# Reshaping a minibinder against SqdX

The surface this binder covered on SqdX, a protein from an unclassified Faecalibacterium, was mostly helical. Alanine, leucine, tryptophan and histidine side chains offered places to pack, while lysine and arginine added positive charge.

Target sequence: MTVEDRQKCRAALWHWKLIERQTDPRNLSWAQALRRTAAYYERRDPIRAGILKERYRRHRTEEQVLEELHIGRTTYQKANTDLMSTLAVYAAQEGAL

Starting minibinder, 81 residues: MIKIKVPNKDRDRLVDIIVEALLKFYKQEGLDVMSAPFKIFYFNSDGEAVIVLDFEEPISEEREERLKKIVKETLREKLGQ

All structures and binding effects described here were computed, and none was measured. Each step altered the current lead, meaning the best design so far, and was compared with it.

## Step 1: p.Asp12Trp and p.Asp16Gln

In the binder's first helix, Asp12 formed salt bridges with target Arg58 and Arg60, and Asp16 with target Lys17. Replacing both was predicted to weaken binding. The variant could not be placed reliably, perhaps because neutral side chains cannot supply those charge pairs.

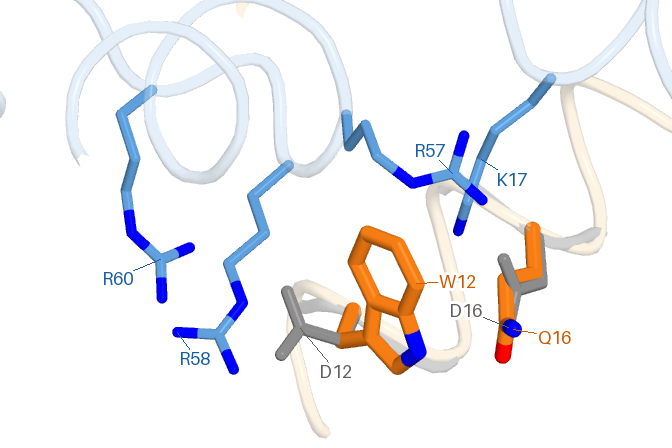
Binder p.Asp12Trp and p.Asp16Gln laid onto the earlier pose, with old side chains gray, new ones orange, and target Lys17, Arg58 and Arg60 blue. In every panel, a dashed line is a polar contact in that particular model; a bond that most other predictions lack is treated as absent in the text.

## Step 2: p.Pro37Ile

Binder loop residue Pro37 only grazed target Ala11 and His15. Isoleucine scored level with the current lead and was not kept. It packed against target Ala11, Trp14 and His15, but binder Phe38 lost its backbone hydrogen bond to that histidine, possibly cancelling the gain.

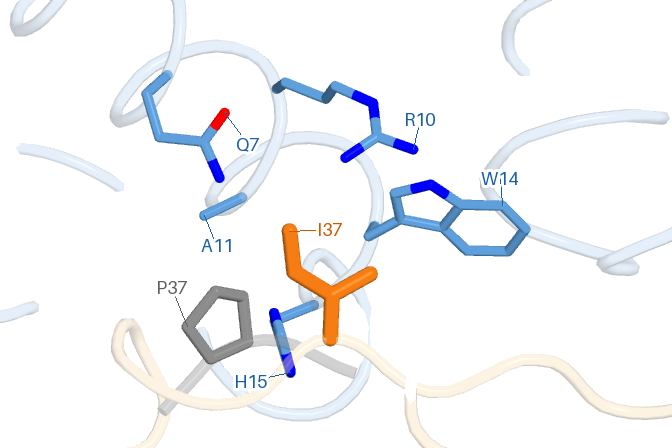
Binder p.Pro37Ile beside target Ala11, Trp14 and His15.

## Step 3: p.Met34Gly

Met34, in the same binder loop, rested against target Ala11, Ala12 and Trp30. The predicted effect of glycine was negative. No dependable pose emerged; removing the side chain probably cost nonpolar contact and loosened the loop.

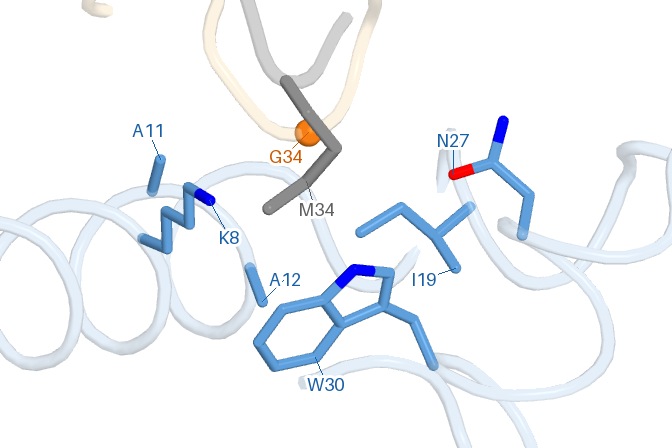
Binder p.Met34Gly near target Ala11, Ala12 and Trp30.

## Step 4: p.Val19Gly and p.Leu23Ile

Along the first helix, binder Val19 touched target Lys17 and Leu18, and binder Leu23 met target Leu18 and Arg21. The double substitution scored below the current lead. Its placement was uncertain. Lost packing or a less stable helix could be responsible, but neither change was tested alone.

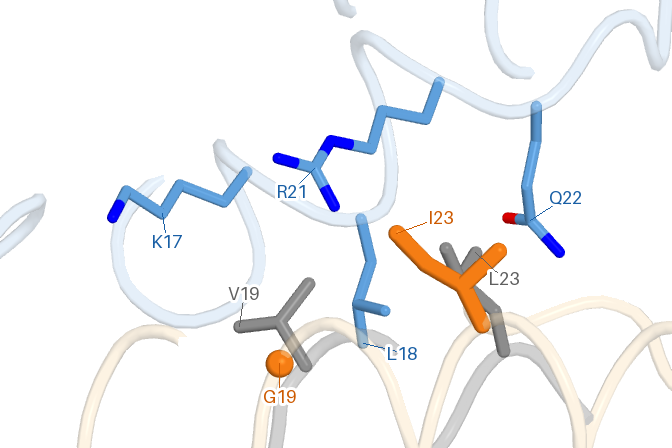
Binder p.Val19Gly and p.Leu23Ile with target Lys17, Leu18 and Arg21.

## Step 5: p.Glu20Arg

Binder Glu20, also on that helix, formed a salt bridge with target Arg21. Reversing its charge was predicted to be damaging. The model gave no trustworthy arrangement, though repulsion between the two arginines is a plausible cause.

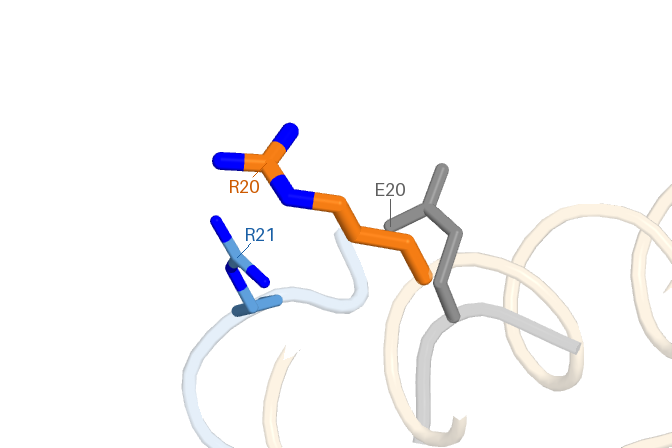
Binder p.Glu20Arg and target Arg21.

## Step 6: p.Asp16Gln

Binder Asp16, the partner of target Lys17, now became glutamine on its own. This was predicted to weaken binding. The pose was again unresolved. Glutamine can hydrogen bond but carries no charge, suggesting that polarity alone was insufficient here.

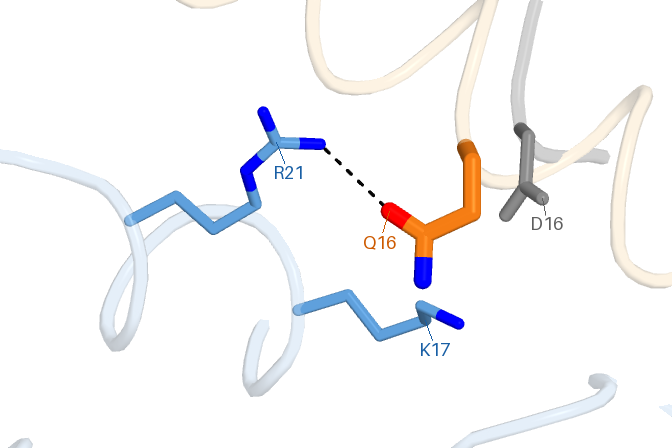
Binder p.Asp16Gln near target Lys17 and Arg21.

## Step 7: p.Val33Trp

Binder loop residue Val33 lay against target His15 and Leu18. Tryptophan was predicted to strengthen binding greatly, and the variant became the current lead.

The new side chain kept both contacts, reached target Ala11, Ala12, Ile19 and Trp30, and hydrogen bonded to target Asn27. Binder Met34 gave up target Ala12 and Trp30 for Arg26. The broad indole ring, with its hydrogen bond donor, probably filled a mostly nonpolar patch that valine was too small to cover.

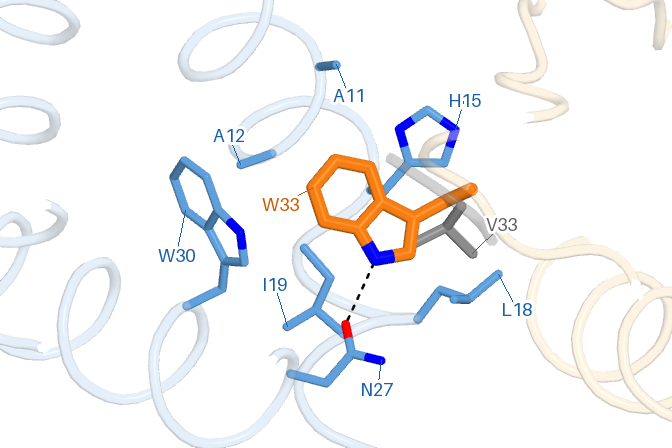
Binder p.Val33Trp among target Ala11, Ala12, His15, Leu18, Ile19, Asn27 and Trp30.

## Step 8: p.Leu23Phe and p.Trp33Ile

Binder Leu23 touched target Leu18, Arg21 and Gln22, while binder Trp33 occupied its new patch. Changing both scored far below the current lead. No reliable complex was found. Losing the indole is a likely reason, although the bulkier phenylalanine may have contributed.

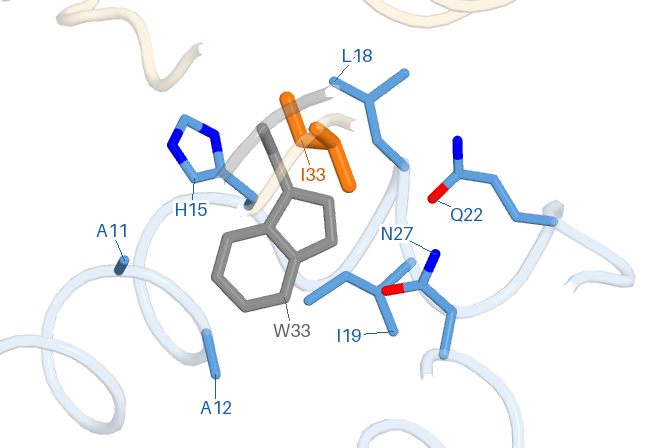
Binder p.Trp33Ile with target His15, Leu18, Ile19 and Asn27.

## Step 9: p.Tyr26Arg

Tyr26, in the binder's first helix, leaned on target Leu18. Arginine had a strongly negative predicted effect. It hydrogen bonded to target Gln22 instead, and binder Phe38 lost a backbone hydrogen bond to target Trp14. An aromatic ring probably suited the leucine surface better than a flexible, charged chain.

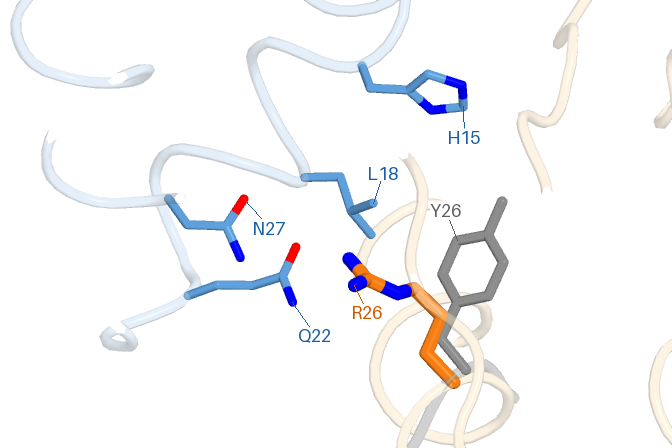
Binder p.Tyr26Arg beside target Leu18 and Gln22.

## Step 10: p.Pro37Ile

With Trp33 now in the binder, its Pro37 just brushed target His15. Isoleucine was predicted to be advantageous and was carried forward.

It packed against target Ala11. Binder Tyr26 gained packing and a hydrogen bond with target His15, and binder Asp32 formed a salt bridge with target Arg26, although binder Phe38 lost backbone hydrogen bonds to target Trp14 and His15. Removing the rigid proline may have let the loop settle around the tryptophan. The contrast with step 2 suggests that a substitution's value depends on its neighbors.

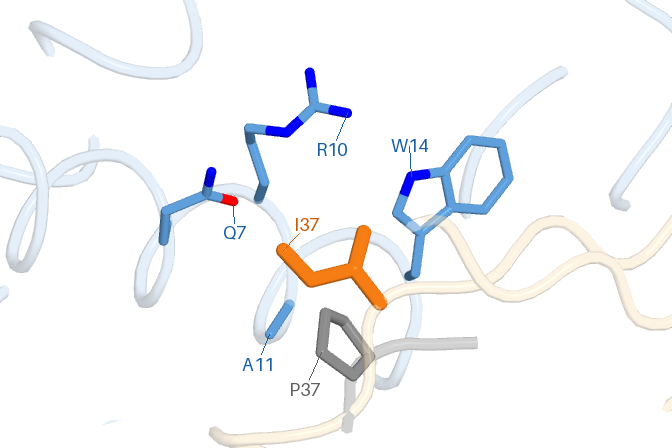
Binder p.Pro37Ile near target Arg10, Ala11 and Trp14, with the old binder laid onto the new pose.

## Step 11: p.Val15Trp and p.Tyr42Asn

Binder Val15, in the first helix, contacted target His59, and binder Tyr42, in the second strand, skimmed target Thr61. The pair of substitutions was predicted to be very damaging. Tryptophan still touched His59 and asparagine hydrogen bonded to its backbone. However, binder Tyr26 lost packing with target His15, and binder Glu56 its salt bridge with target Arg10, suggesting a shifted interface.

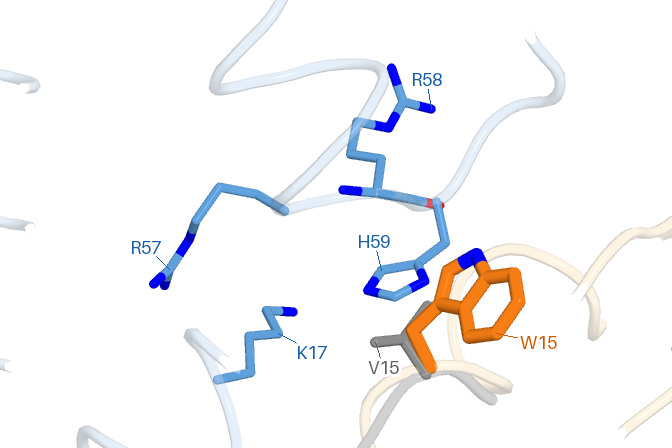
Binder p.Val15Trp near target Lys17, Arg58 and His59.

## Step 12: p.Asp16Arg

Binder Asp16 still paired with target Lys17. Arginine scored far below the current lead. It found no lasting partner on the target. Together with the glutamine result, this pointed to a need for negative charge here.

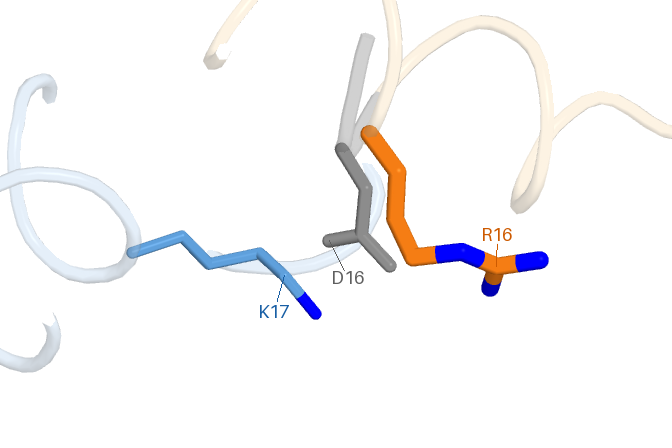
Binder p.Asp16Arg and target Lys17.

## Step 13: p.Asp12Asn

Binder Asp12 held a salt bridge with target Arg58. Asparagine was predicted to weaken binding sharply. It made only glancing contact with target Lys17 and Arg58. Because the two side chains are similar in size, the missing charge was the likely cause.

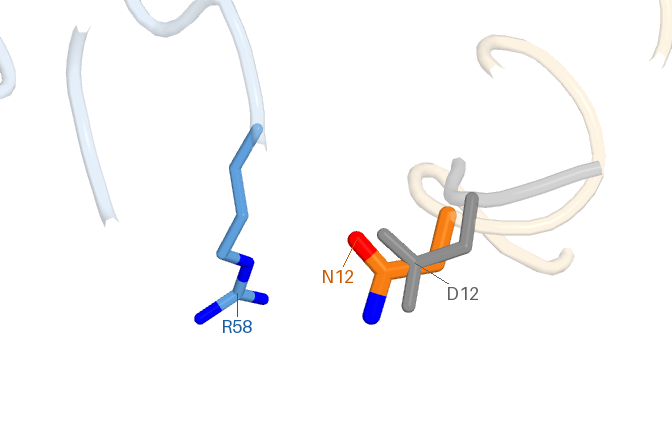
Binder p.Asp12Asn beside target Arg58.

## Step 14: p.Val15Tyr

Binder Val15, resting on target His59, was changed alone. The predicted effect was strongly negative. Tyrosine hydrogen bonded to target His59 and the backbone of target Trp14, and packed against target Lys17 and His59. Meanwhile, binder Val19 lost target Lys17 and binder Leu23 lost target Leu18. As with tryptophan, a large ring here may have disturbed packing elsewhere.

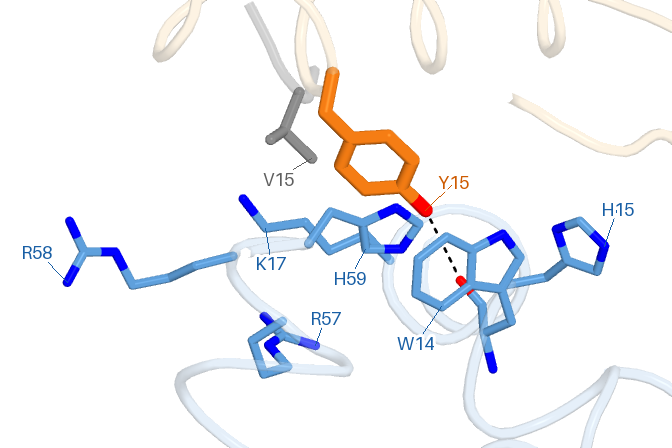
Binder p.Val15Tyr among target Trp14, Lys17 and His59.

## Step 15: p.Lys39Thr

Lys39, on the binder's second strand, lay against target Trp14 and near the similarly charged target Arg55. Threonine was predicted to be tolerated, scoring about the same, and was not adopted. It scarcely reached Trp14, so reduced repulsion may have been offset by reduced packing.

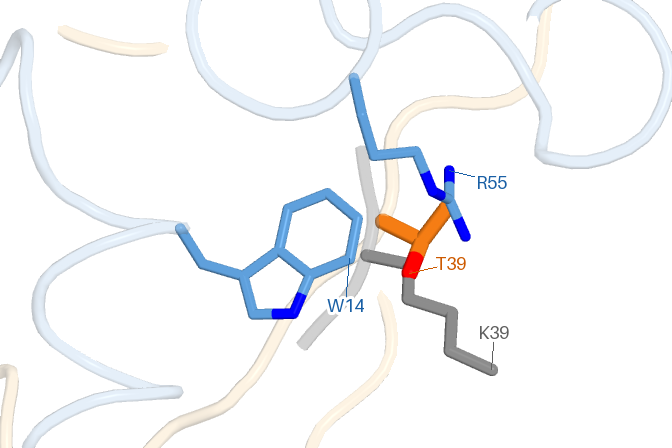
Binder p.Lys39Thr with target Trp14 and Arg55.

## Step 16: p.Phe38Tyr and p.Phe41Gln

On the same strand, binder Phe38 lightly touched target Trp14 and His15, and binder Phe41 grazed target His59 and Thr61. Together the substitutions scored above the current lead, and both were kept.

Binder Tyr38 packed against target His15 and His59 and hydrogen bonded to target His59 and the backbone of target Trp14. Binder Gln41 only brushed target Thr61, while binder Asp12 regained its salt bridge with target Arg60. The added hydroxyl is an appealing explanation, but neither substitution was tested separately.

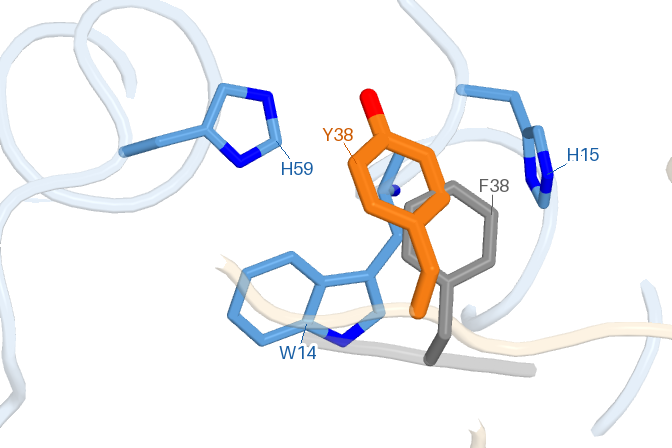
Binder p.Phe38Tyr among target Trp14, His15 and His59.

## Step 17: p.Asp10His

Binder loop residue Asp10 had no consistent contact with the target. Histidine was predicted to be highly damaging. It had no steady partner either, but neighboring binder Arg11 lost its contacts with target Arg60 and Gln64. The effect may have been indirect, through loop shape or overall charge.

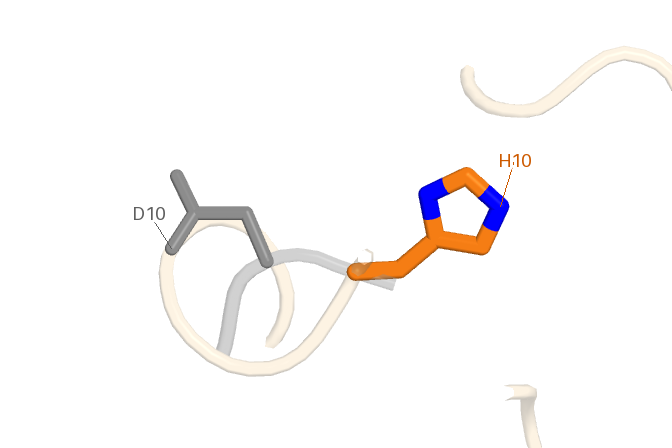
Binder p.Asp10His, with no target residue close enough to draw.

## Step 18: p.Asp54Asn

Asp54, in the binder's third strand, also lacked a regular target partner. Asparagine scored far below the current lead. It gained no stable contact, and binder Arg11, Asp12 and Val15 lost links to target Gln64, Arg60 and His59, respectively. Local contacts did not explain this; weaker long-range attraction to the positive surface is one possibility.

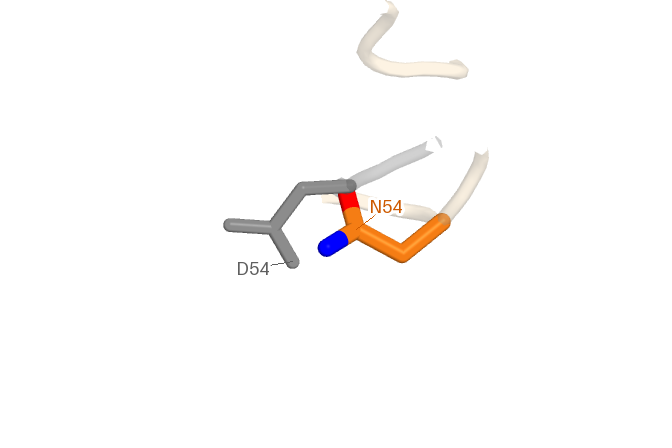
Binder p.Asp54Asn, with no target residue near enough to show.

## Step 19: p.Gln41Asp

Binder Gln41 made slight contact with target Thr61. Aspartate was predicted to weaken binding. It formed a salt bridge with target Arg55 and packed against Thr61, but binder Arg11, Asp12 and Tyr38 lost polar bonds to target Gln64, Arg60 and His59, respectively. The new pairing may have pulled the binder away from better ones.

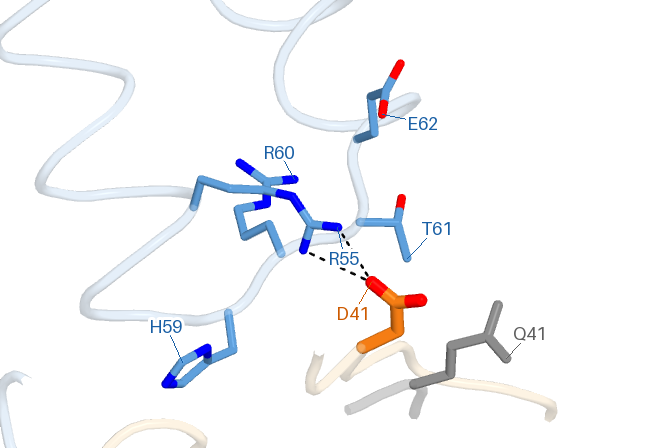
Binder p.Gln41Asp near target Arg55, His59 and Thr61.

## The best design

The design from step 16 was the best overall, carrying p.Val33Trp, p.Pro37Ile, p.Phe38Tyr and p.Phe41Gln. It scored far above the start, and its interface was predicted with confidence.

Final sequence: MIKIKVPNKDRDRLVDIIVEALLKFYKQEGLDWMSAIYKIQYFNSDGEAVIVLDFEEPISEEREERLKKIVKETLREKLGQ

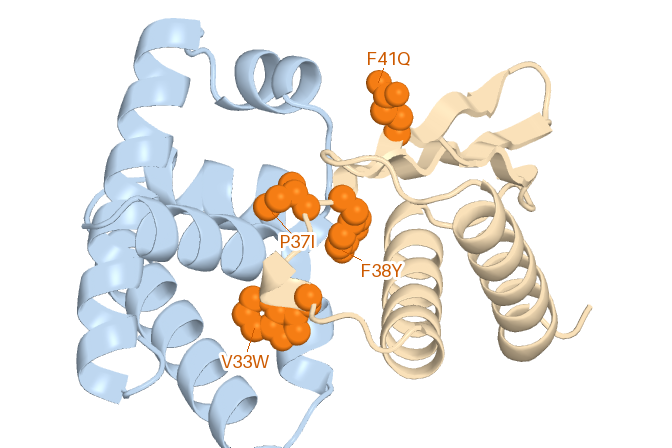
The whole final complex, with the target pale blue, the binder pale orange and side chains that differ from the start as orange spheres.

## What SqdX wants from a binder

The predictions favored tryptophan at binder position 33, covering the patch between target Ala11, Leu18 and Trp30 and bonding to target Asn27. With it in place, they preferred isoleucine to proline at binder position 37. Binder Tyr38, spanning target Trp14, His15 and His59, was favored in combination with binder Gln41.

Along the binder's first helix, the predictions favored acidic side chains at 12, 16 and 20, facing target Arg58 and Arg60, Lys17, and Arg21, respectively. They also supported a compact valine at binder position 15 against target His59, and keeping binder Val19, Leu23 and Tyr26 around target Leu18.

The changes to avoid, by these predictions, were neutralizing or reversing the binder's acids, even Asp10 and Asp54 outside the direct interface, putting glycine at packing positions, and placing large rings at binder position 15 or arginine at 26. Extra negative charge was not automatically helpful, as aspartate at binder position 41 showed, so any new contact had to be weighed against those it displaced.